Side-chain replacements in a minibinder against a Chryseobacterium DUF922 protein

The binder covers a largely helical surface of the DUF922 domain-containing protein from Chryseobacterium, where hydrophobic side chains lie among lysines and other polar residues. All structures described here are computed rather than measured, as is each verdict on whether a replacement strengthens binding, weakens it or leaves it alone.

Target sequence: MKLNFFFIFFLFSFSQTFSSQAIEWSPDRKLDFNDFKGKIPTYNDSGAESKVGISYKIVSNSIWTGKIKIKIFAVFYPEESWFDKKYISSNDLLNHEQIHFDIANIFANKIQKIIDNQIKGTKDFNNNFQKLFNENYNEHNDFQFKYDLETKHGLNVEVQNKYNDIISEMMDLLSGVMKKQN

Starting binder sequence: NVKEFVERVVERLFALMEELLAVPGTNSGEHVQRRRDLRAELEGLAQQDRDAQAADAERRARAA

Computed backbone of the complex, before any changes:
């Protein structure tokens, strides 16, 4: 009893660390089951849920040139995402969740191009950035909702395969376009 | 300029993505035709970019 009490207290102390960790999307970094660290709800019929988003950071802000460079990128939040353990052998469900992350990356690339074109320095950033970012972020959220609605959380195999193919082709085409810009 | 060109291409890609998602199935004749048309459009844009780069290189060579 006393050993169990000290052990429990020690675990609670460590578990109070922040849950702000995020995984940035990368072509070399696919999600796996261990990335889903969130509490599994007792009332679920989806089997999994991914918390994804689009974030930004200021990469450079030169007082000498007056230029600002902003990176837009997709993120996955492990501690806000869950995967029911009874489906851990389901590569189809894991793929459905990966497509959520891929969708976020596609929209992050779109926002990146809009921002690169319209935000040249701190004046543009202060006047226009937040509106441009929010409008396109909302478009992303609407697309994510549609994706789950139409695929029935991955249970509609025909529609899921349609999304798999289209999203994969979009990423390939965007990769080619991004390389030519550089 | 290159930034305006890339933005046009990205906007066209997203428009096509939405069109393809609206077509039932992934193997319909309309779906295949839309993908083929996109690839042709992208090649046309890439050729415009190559032509602009070649013209710029010729200008620089004459200025030297």
């Amino acid at each position: 009893m006393k050993l169990n009490f000290f052990f429990i207290f020690f675990l609670f102390s460590f578990s109070q660390t922040f849950s702000s960790q995020a995984i940035e999307w990368s072509p070399d970094r696919k999600l796996d089951f261990n990335d889903f660290k969130g509490k599994i709800p007792t009332y679920n019929d989806s089997g999994a849920e991914s918390k994804v988003g689009i974030s930004y950071k200021i990469v450079s802000n030169s007082i000498w040139t007056g230029k600002i460079k902003i990176k837009i990128f997709a993120v996955f939040y492990p501690e806000e995402s869950w995967f029911d353990k009874k489906y851990i052998s389901s590569n189809d469900l894991l793929n459905h969740e990966q497509i959520h992350f891929d969708i976020a990356n596609i929209f992050a690339n779109k926002i990146q191009k809009i921002i690169d074109n319209q935000i040249k320095g701190t004046k543009d950033f202060n006047n226009n950035f937040q509106k441009l970012f929010n409008e396109n972020y909302n478009e992303h959220n609407d697309f994510q909702f549609k994706y789950d609605l139409e695929t029935k959380h991955g249970l509609n195999v025909e529609v899921q395969n349609k999304y798999n193919d289209i999203i994969s082709e979009m990423m390939d085409l965007l990769s080619g376009v991004m390389k030519k810009q550089n | 300029n290159v930034k305006e060109f890339v933005e046009r291409v990205v906007e066209r890609l997203f428009a096509l993505m939405e069109e393809l998602l609206a077509v039932p199935g992934t193997n319909s004749g309309e779906h295949v035709q839309r993908r083929r048309d996109l690839r042709a459009e992208l090649e046309g844009l890439a050729q415009q970019d190559r032509d602009a780069q070649a013209a710029d290189a010729e200008r620089r060579a004459r200025a030297a």

The 64-residue binder has two helices joined by a loop; residues numbered above 100 belong to the target. Each design is made from the running best, initially the starting sequence, and compared with it.

Design 1 makes the replacement M17W in the first helix, where Met17 rests against the target's Phe143 and Met170. It ranks far lower than the start and is set aside. No reliable bound arrangement emerges, possibly because a rigid indole cannot fit where a flexible methionine does.

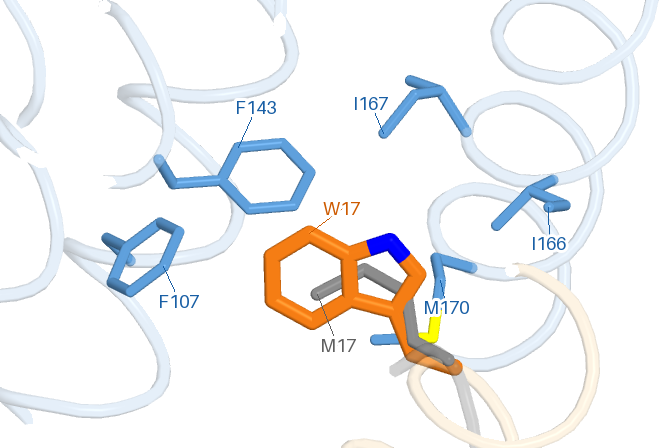
M17W near target Phe143 and Met170, with the old side chain in gray, the new one in orange and target residues in blue. Only one of the repeated predictions is pictured each time, with dashes for its possible hydrogen bonds; a bond that most other predictions lack is treated as absent in the text.

Design 2 carries R35Y in the second helix, replacing an arginine that forms a salt bridge with the target's Glu169. Computed binding goes down, so Arg35 stays. The binder's placement becomes uncertain, and the lost charge pairing is a plausible cause.

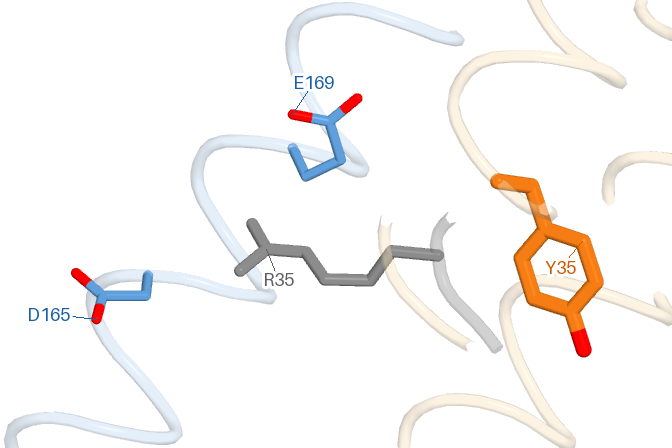
R35Y beside target Asp165 and Glu169.

Design 3 introduces E7V in the first helix, where Glu7 hydrogen-bonds to the target's Asn117. It is predicted to bind more tightly and becomes the running best. Val7 lies against Lys113, Ile114 and Asn117, while binder Met17 gains contact with Ile106. A compact nonpolar group probably suits the isoleucine and the hydrocarbon stem of the lysine better than a carboxylate does.

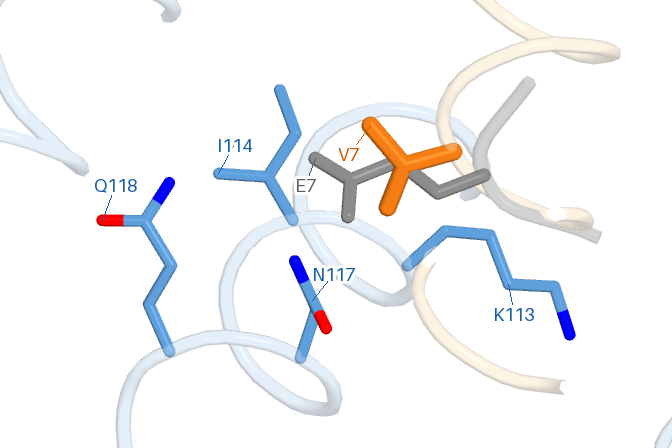
E7V with target Lys113, Ile114 and Asn117.

In design 4, L21A shortens a first-helix leucine that touches the target's Phe143, Tyr163 and Ile166 and makes a backbone hydrogen bond to Lys162. The replacement is predicted to weaken binding greatly and is dropped. The modelled complex is poorly defined, suggesting that a methyl group leaves too much of this hydrophobic patch uncovered.

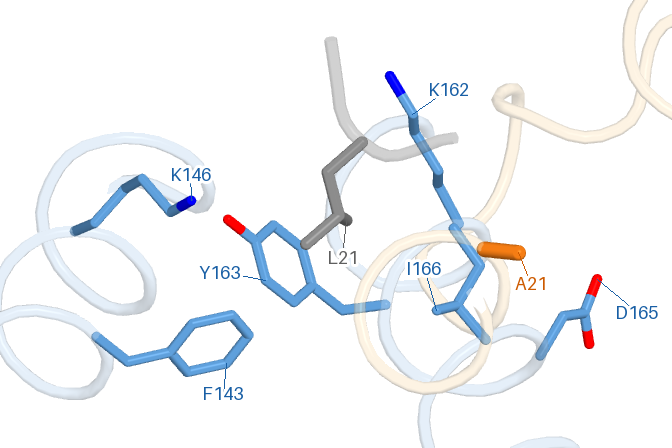
L21A, overlaid on the earlier pose, among target Phe143, Lys162, Tyr163 and Ile166.

Design 5 combines N1S and K3E at the binder's amino terminus, where Asn1 grazes the target's Asn117 and Lys3 leans on it. Computed binding is essentially unchanged, and neither replacement is kept. Ser1 and Glu3 meet Asn117 much as their predecessors do, so a positive charge at position 3 seems unnecessary.

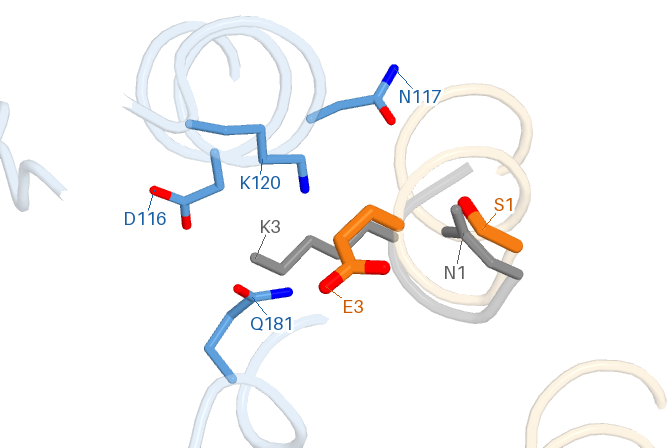
N1S and K3E near target Asp116, Asn117 and Lys120.

Design 6 pairs K3N with T26H, changing the lysine beside the target's Asn117 and a loop threonine that touches Glu158 and Lys162. It is predicted to bind far worse and is discarded. With no dependable structure of the complex, the contacts offer no explanation, and the effect cannot be assigned to either replacement.

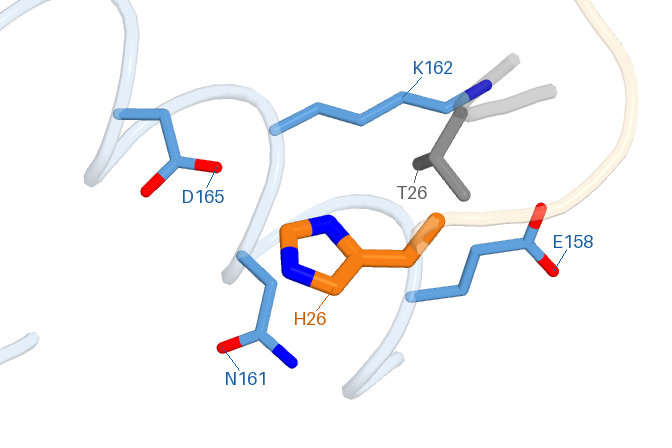
T26H near target Glu158 and Lys162.

Design 7 tests N1Q, at the terminal residue that only brushes the target's Asn117. It ranks about level with the running best, which stands. Gln1 makes no lasting contact with the target, as expected for a chain end that contributes little.

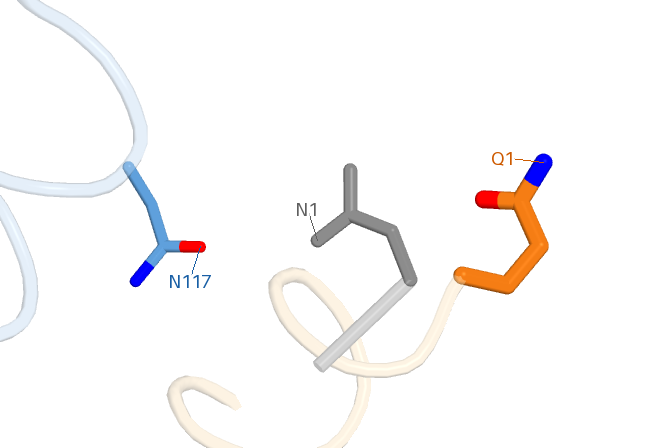
N1Q with target Asn117.

Design 8 places L42M in the second helix, where Leu42 sits against the target's Leu173. Computed binding goes up sharply, and Met42 is carried forward with Val7. The methionine reaches both Met170 and Leu173. Nearby, binder Arg39 settles against Glu169 and Ala46 against Leu173, while Val10 and Leu13 give up some contacts. The longer, unbranched side chain may let the second helix seat more comfortably.

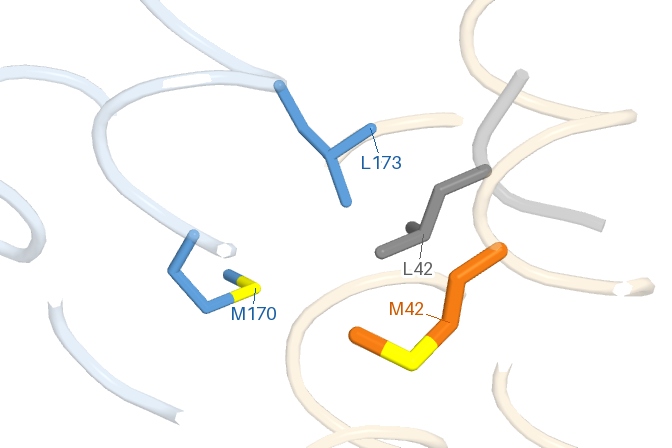
L42M at target Met170 and Leu173, with the old binder overlaid on the new pose.

In design 9, E43K reverses the charge of a second-helix residue that scarcely reaches the target's Leu173. Predicted binding holds steady, and the replacement is not adopted. Lys43 only skims Glu169 and Leu173, apparently without forming a useful ion pair. A salt bridge appears between binder Asp49 and target Lys113, with no net benefit.

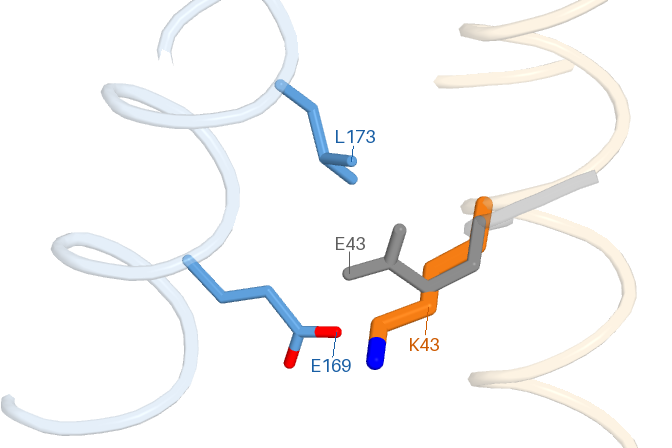
E43K near target Glu169 and Leu173.

Design 10 makes the replacement R50K further along the second helix, where Arg50 lies over the target's Gly176. It is predicted to bind more weakly, so the arginine remains. Lys50 finds no stable partner, and binder Ala46 loses touch with Leu173. Since the charge is preserved, arginine's reach or flat guanidinium group probably matters here.

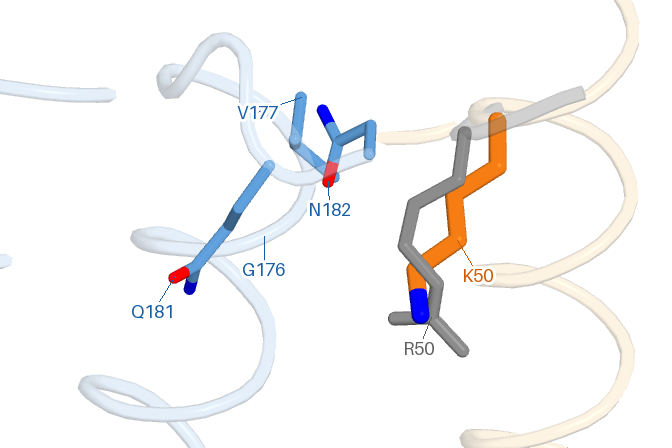
R50K near target Gly176, Val177 and Gln181.

Design 11 joins F14W with A54R. Phe14, in the first helix, nestles among the target's Ile106, Phe107, Lys110, Met170 and Leu174, whereas Ala54, in the second, has no regular partner. The ranking hardly moves, and the running best is retained. Trp14 keeps the same neighbours and Arg54 stays off the interface, suggesting that the site around position 14 accepts a larger aromatic ring.

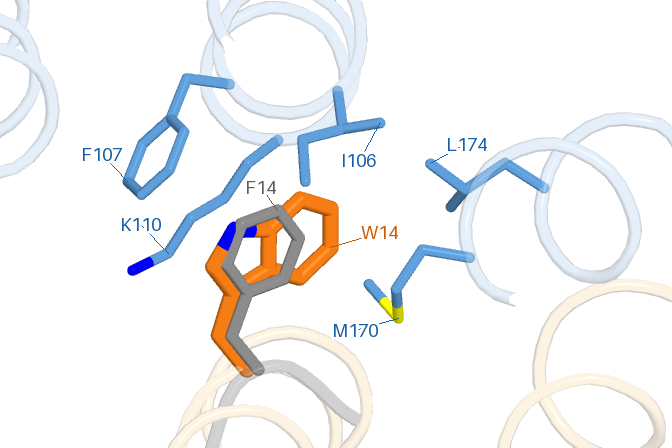
F14W among target Ile106, Phe107, Lys110, Met170 and Leu174.

Design 12 uses E43D to shorten the glutamate at the edge of the target's Leu173. It ranks far lower and is dropped. Asp43 has no persistent target contact, and binder Arg39 and Ala46 lose their packing against Glu169 and Leu173, respectively, although the first helix gains contacts. Aspartate is a poorer helix former than glutamate or lysine, so it may disturb how the second helix sits.

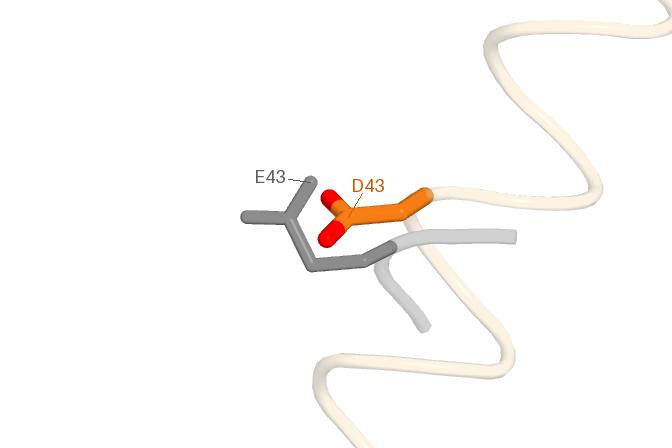
E43D, with the old binder overlaid on the new pose and no target residue close enough to draw.

Design 13 combines N1G, at the terminus that grazes the target's Asn117, with L20F, at a first-helix leucine touching Ile166. It is predicted to bind about equally well, and neither replacement is carried forward. Gly1 makes no steady contact, while Phe20 meets both Lys162 and Ile166. There appears to be room for a ring at position 20, though the pair brings no advantage.

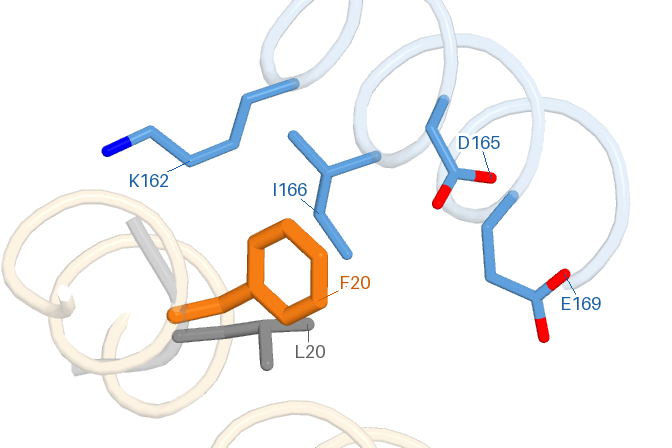
L20F beside target Lys162 and Ile166.

In design 14, V7L enlarges the valine that contacts the target's Lys113, Ile114 and Asn117. Computed binding goes down steeply, so Val7 stays. Leu7 touches the same residues, but binder Lys3 leaves Asn117 and Ala46 leaves Leu173, as Val10 and Leu13 gain contacts. The added bulk may shift the whole binder on the surface.

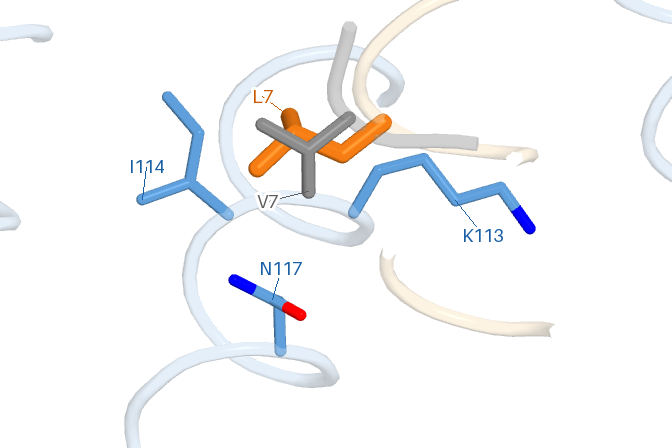
V7L with target Lys113, Ile114 and Asn117.

Design 15 tries V7I at the same site against Lys113, Ile114 and Asn117, adding a carbon while keeping valine's branching near the backbone. It is predicted to bind much more weakly and is set aside. Ile7 retains Ile114 and Asn117 but loses Lys113. Taken with the leucine result, this suggests a tight size limit, although the contacts alone do not explain so large an effect.

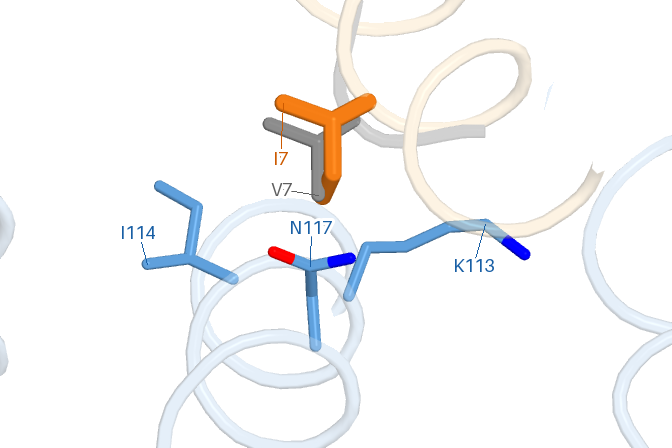
V7I with target Lys113, Ile114 and Asn117.

Design 16 replaces two acidic residues of the second helix through E43Y and D49A. Glu43 lies just within reach of the target's Leu173, and Asp49 rests on Val177. The pair is predicted to strengthen binding, giving a new running best. Tyr43 packs against Leu173, Ala49 only brushes Val177, and binder Gln53 gains a hydrogen bond to Lys113. Better coverage of the leucine and alanine's preference for helices could both contribute, but neither replacement is tested alone.

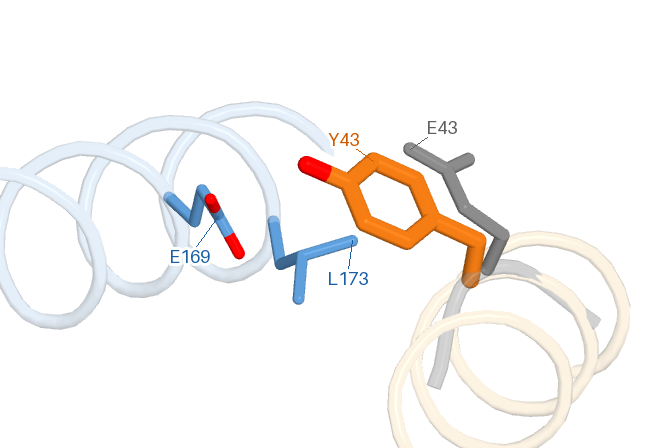
E43Y near target Glu169 and Leu173.

Design 17 brings R39H and A46W into the second helix, where Arg39 forms a salt bridge with the target's Glu169 and Ala46 touches Leu173. It ranks lower, and both replacements are dropped. His39 and Tyr43 hydrogen-bond to Glu169, and Trp46 lies on Leu173 and bonds to its backbone. However, binder Arg50 loses Gly176 and Gln53 loses its bond to Lys113. The missing salt bridge, crowding by tryptophan, or both may outweigh the new contacts.

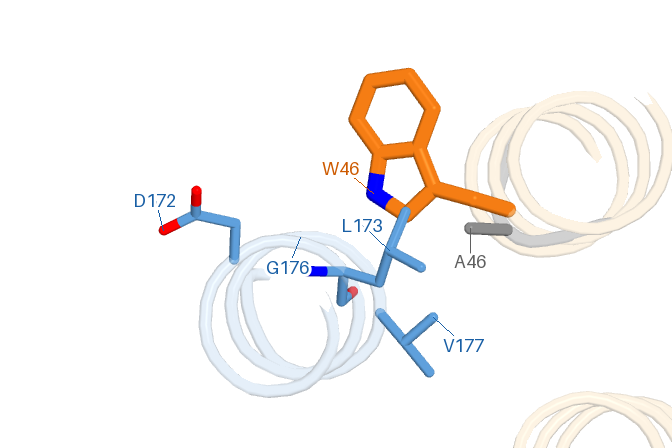
A46W near target Asp172, Leu173, Gly176 and Val177.

Design 18 puts V23W in the connecting loop, where Val23 makes a backbone hydrogen bond to the target's Lys162. It is predicted to bind far worse, leaving the running best in place. The binder adopts no well-defined position, perhaps because the large ring crowds the target or distorts the loop.

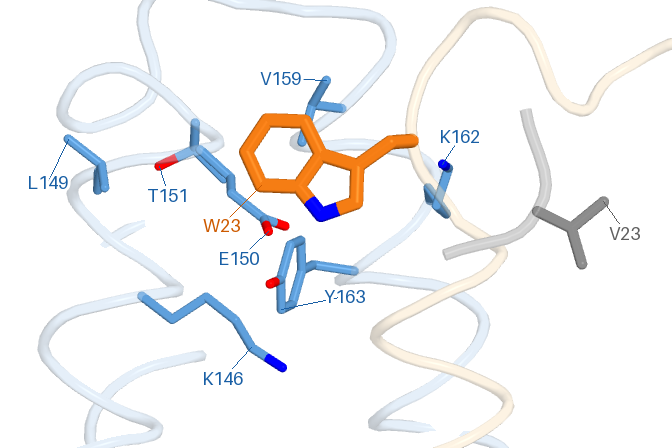
V23W, overlaid on the earlier pose, near target Lys146, Val159, Lys162 and Tyr163.

The best design overall is design 16, which carries E7V, L42M, E43Y and D49A. It ranks far higher than the start, and its interface is predicted with confidence.

Its sequence: NVKEFVVRVVERLFALMEELLAVPGTNSGEHVQRRRDLRAEMYGLAQQARDAQAADAERRARAA

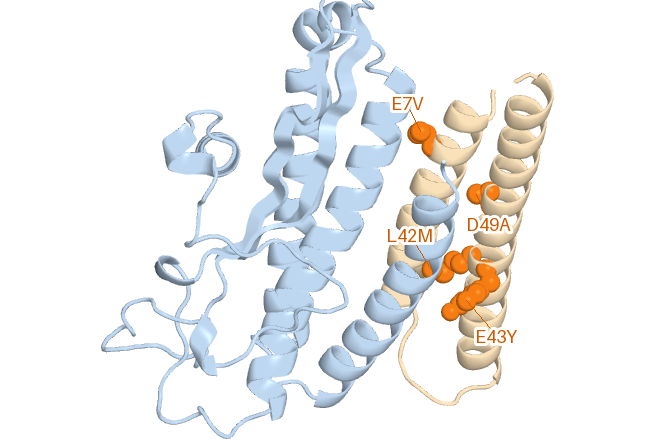
The whole final complex, with the target in pale blue, the binder in pale orange and the side chains that differ from the start as orange spheres.

Against this target, the predictions favor a first helix with closely fitted hydrophobic side chains: valine at position 7 against the target's Lys113 and Ile114, an aromatic ring at 14 by Ile106 and Phe107, methionine at 17 by Phe143 and Met170, and leucine at 21 by Tyr163 and Ile166. On the second helix they favor methionine at 42 over Leu173, and tyrosine at 43 together with alanine at 49. They also favor keeping arginine at 35 and 50, and keeping the combination of Arg39, paired with target Glu169, and a small Ala46.

The amino terminus appears to offer little, and the designs with larger rings at 14 or 20 bring no predicted gain. The choices to avoid are leucine or isoleucine at 7, tryptophan at 17 or 23, alanine at 21 and aspartate at 43, along with the pairings of Asn3 with His26 and His39 with Trp46. In these models, the target rewards side chains of matching size and shape more than added hydrophobic bulk.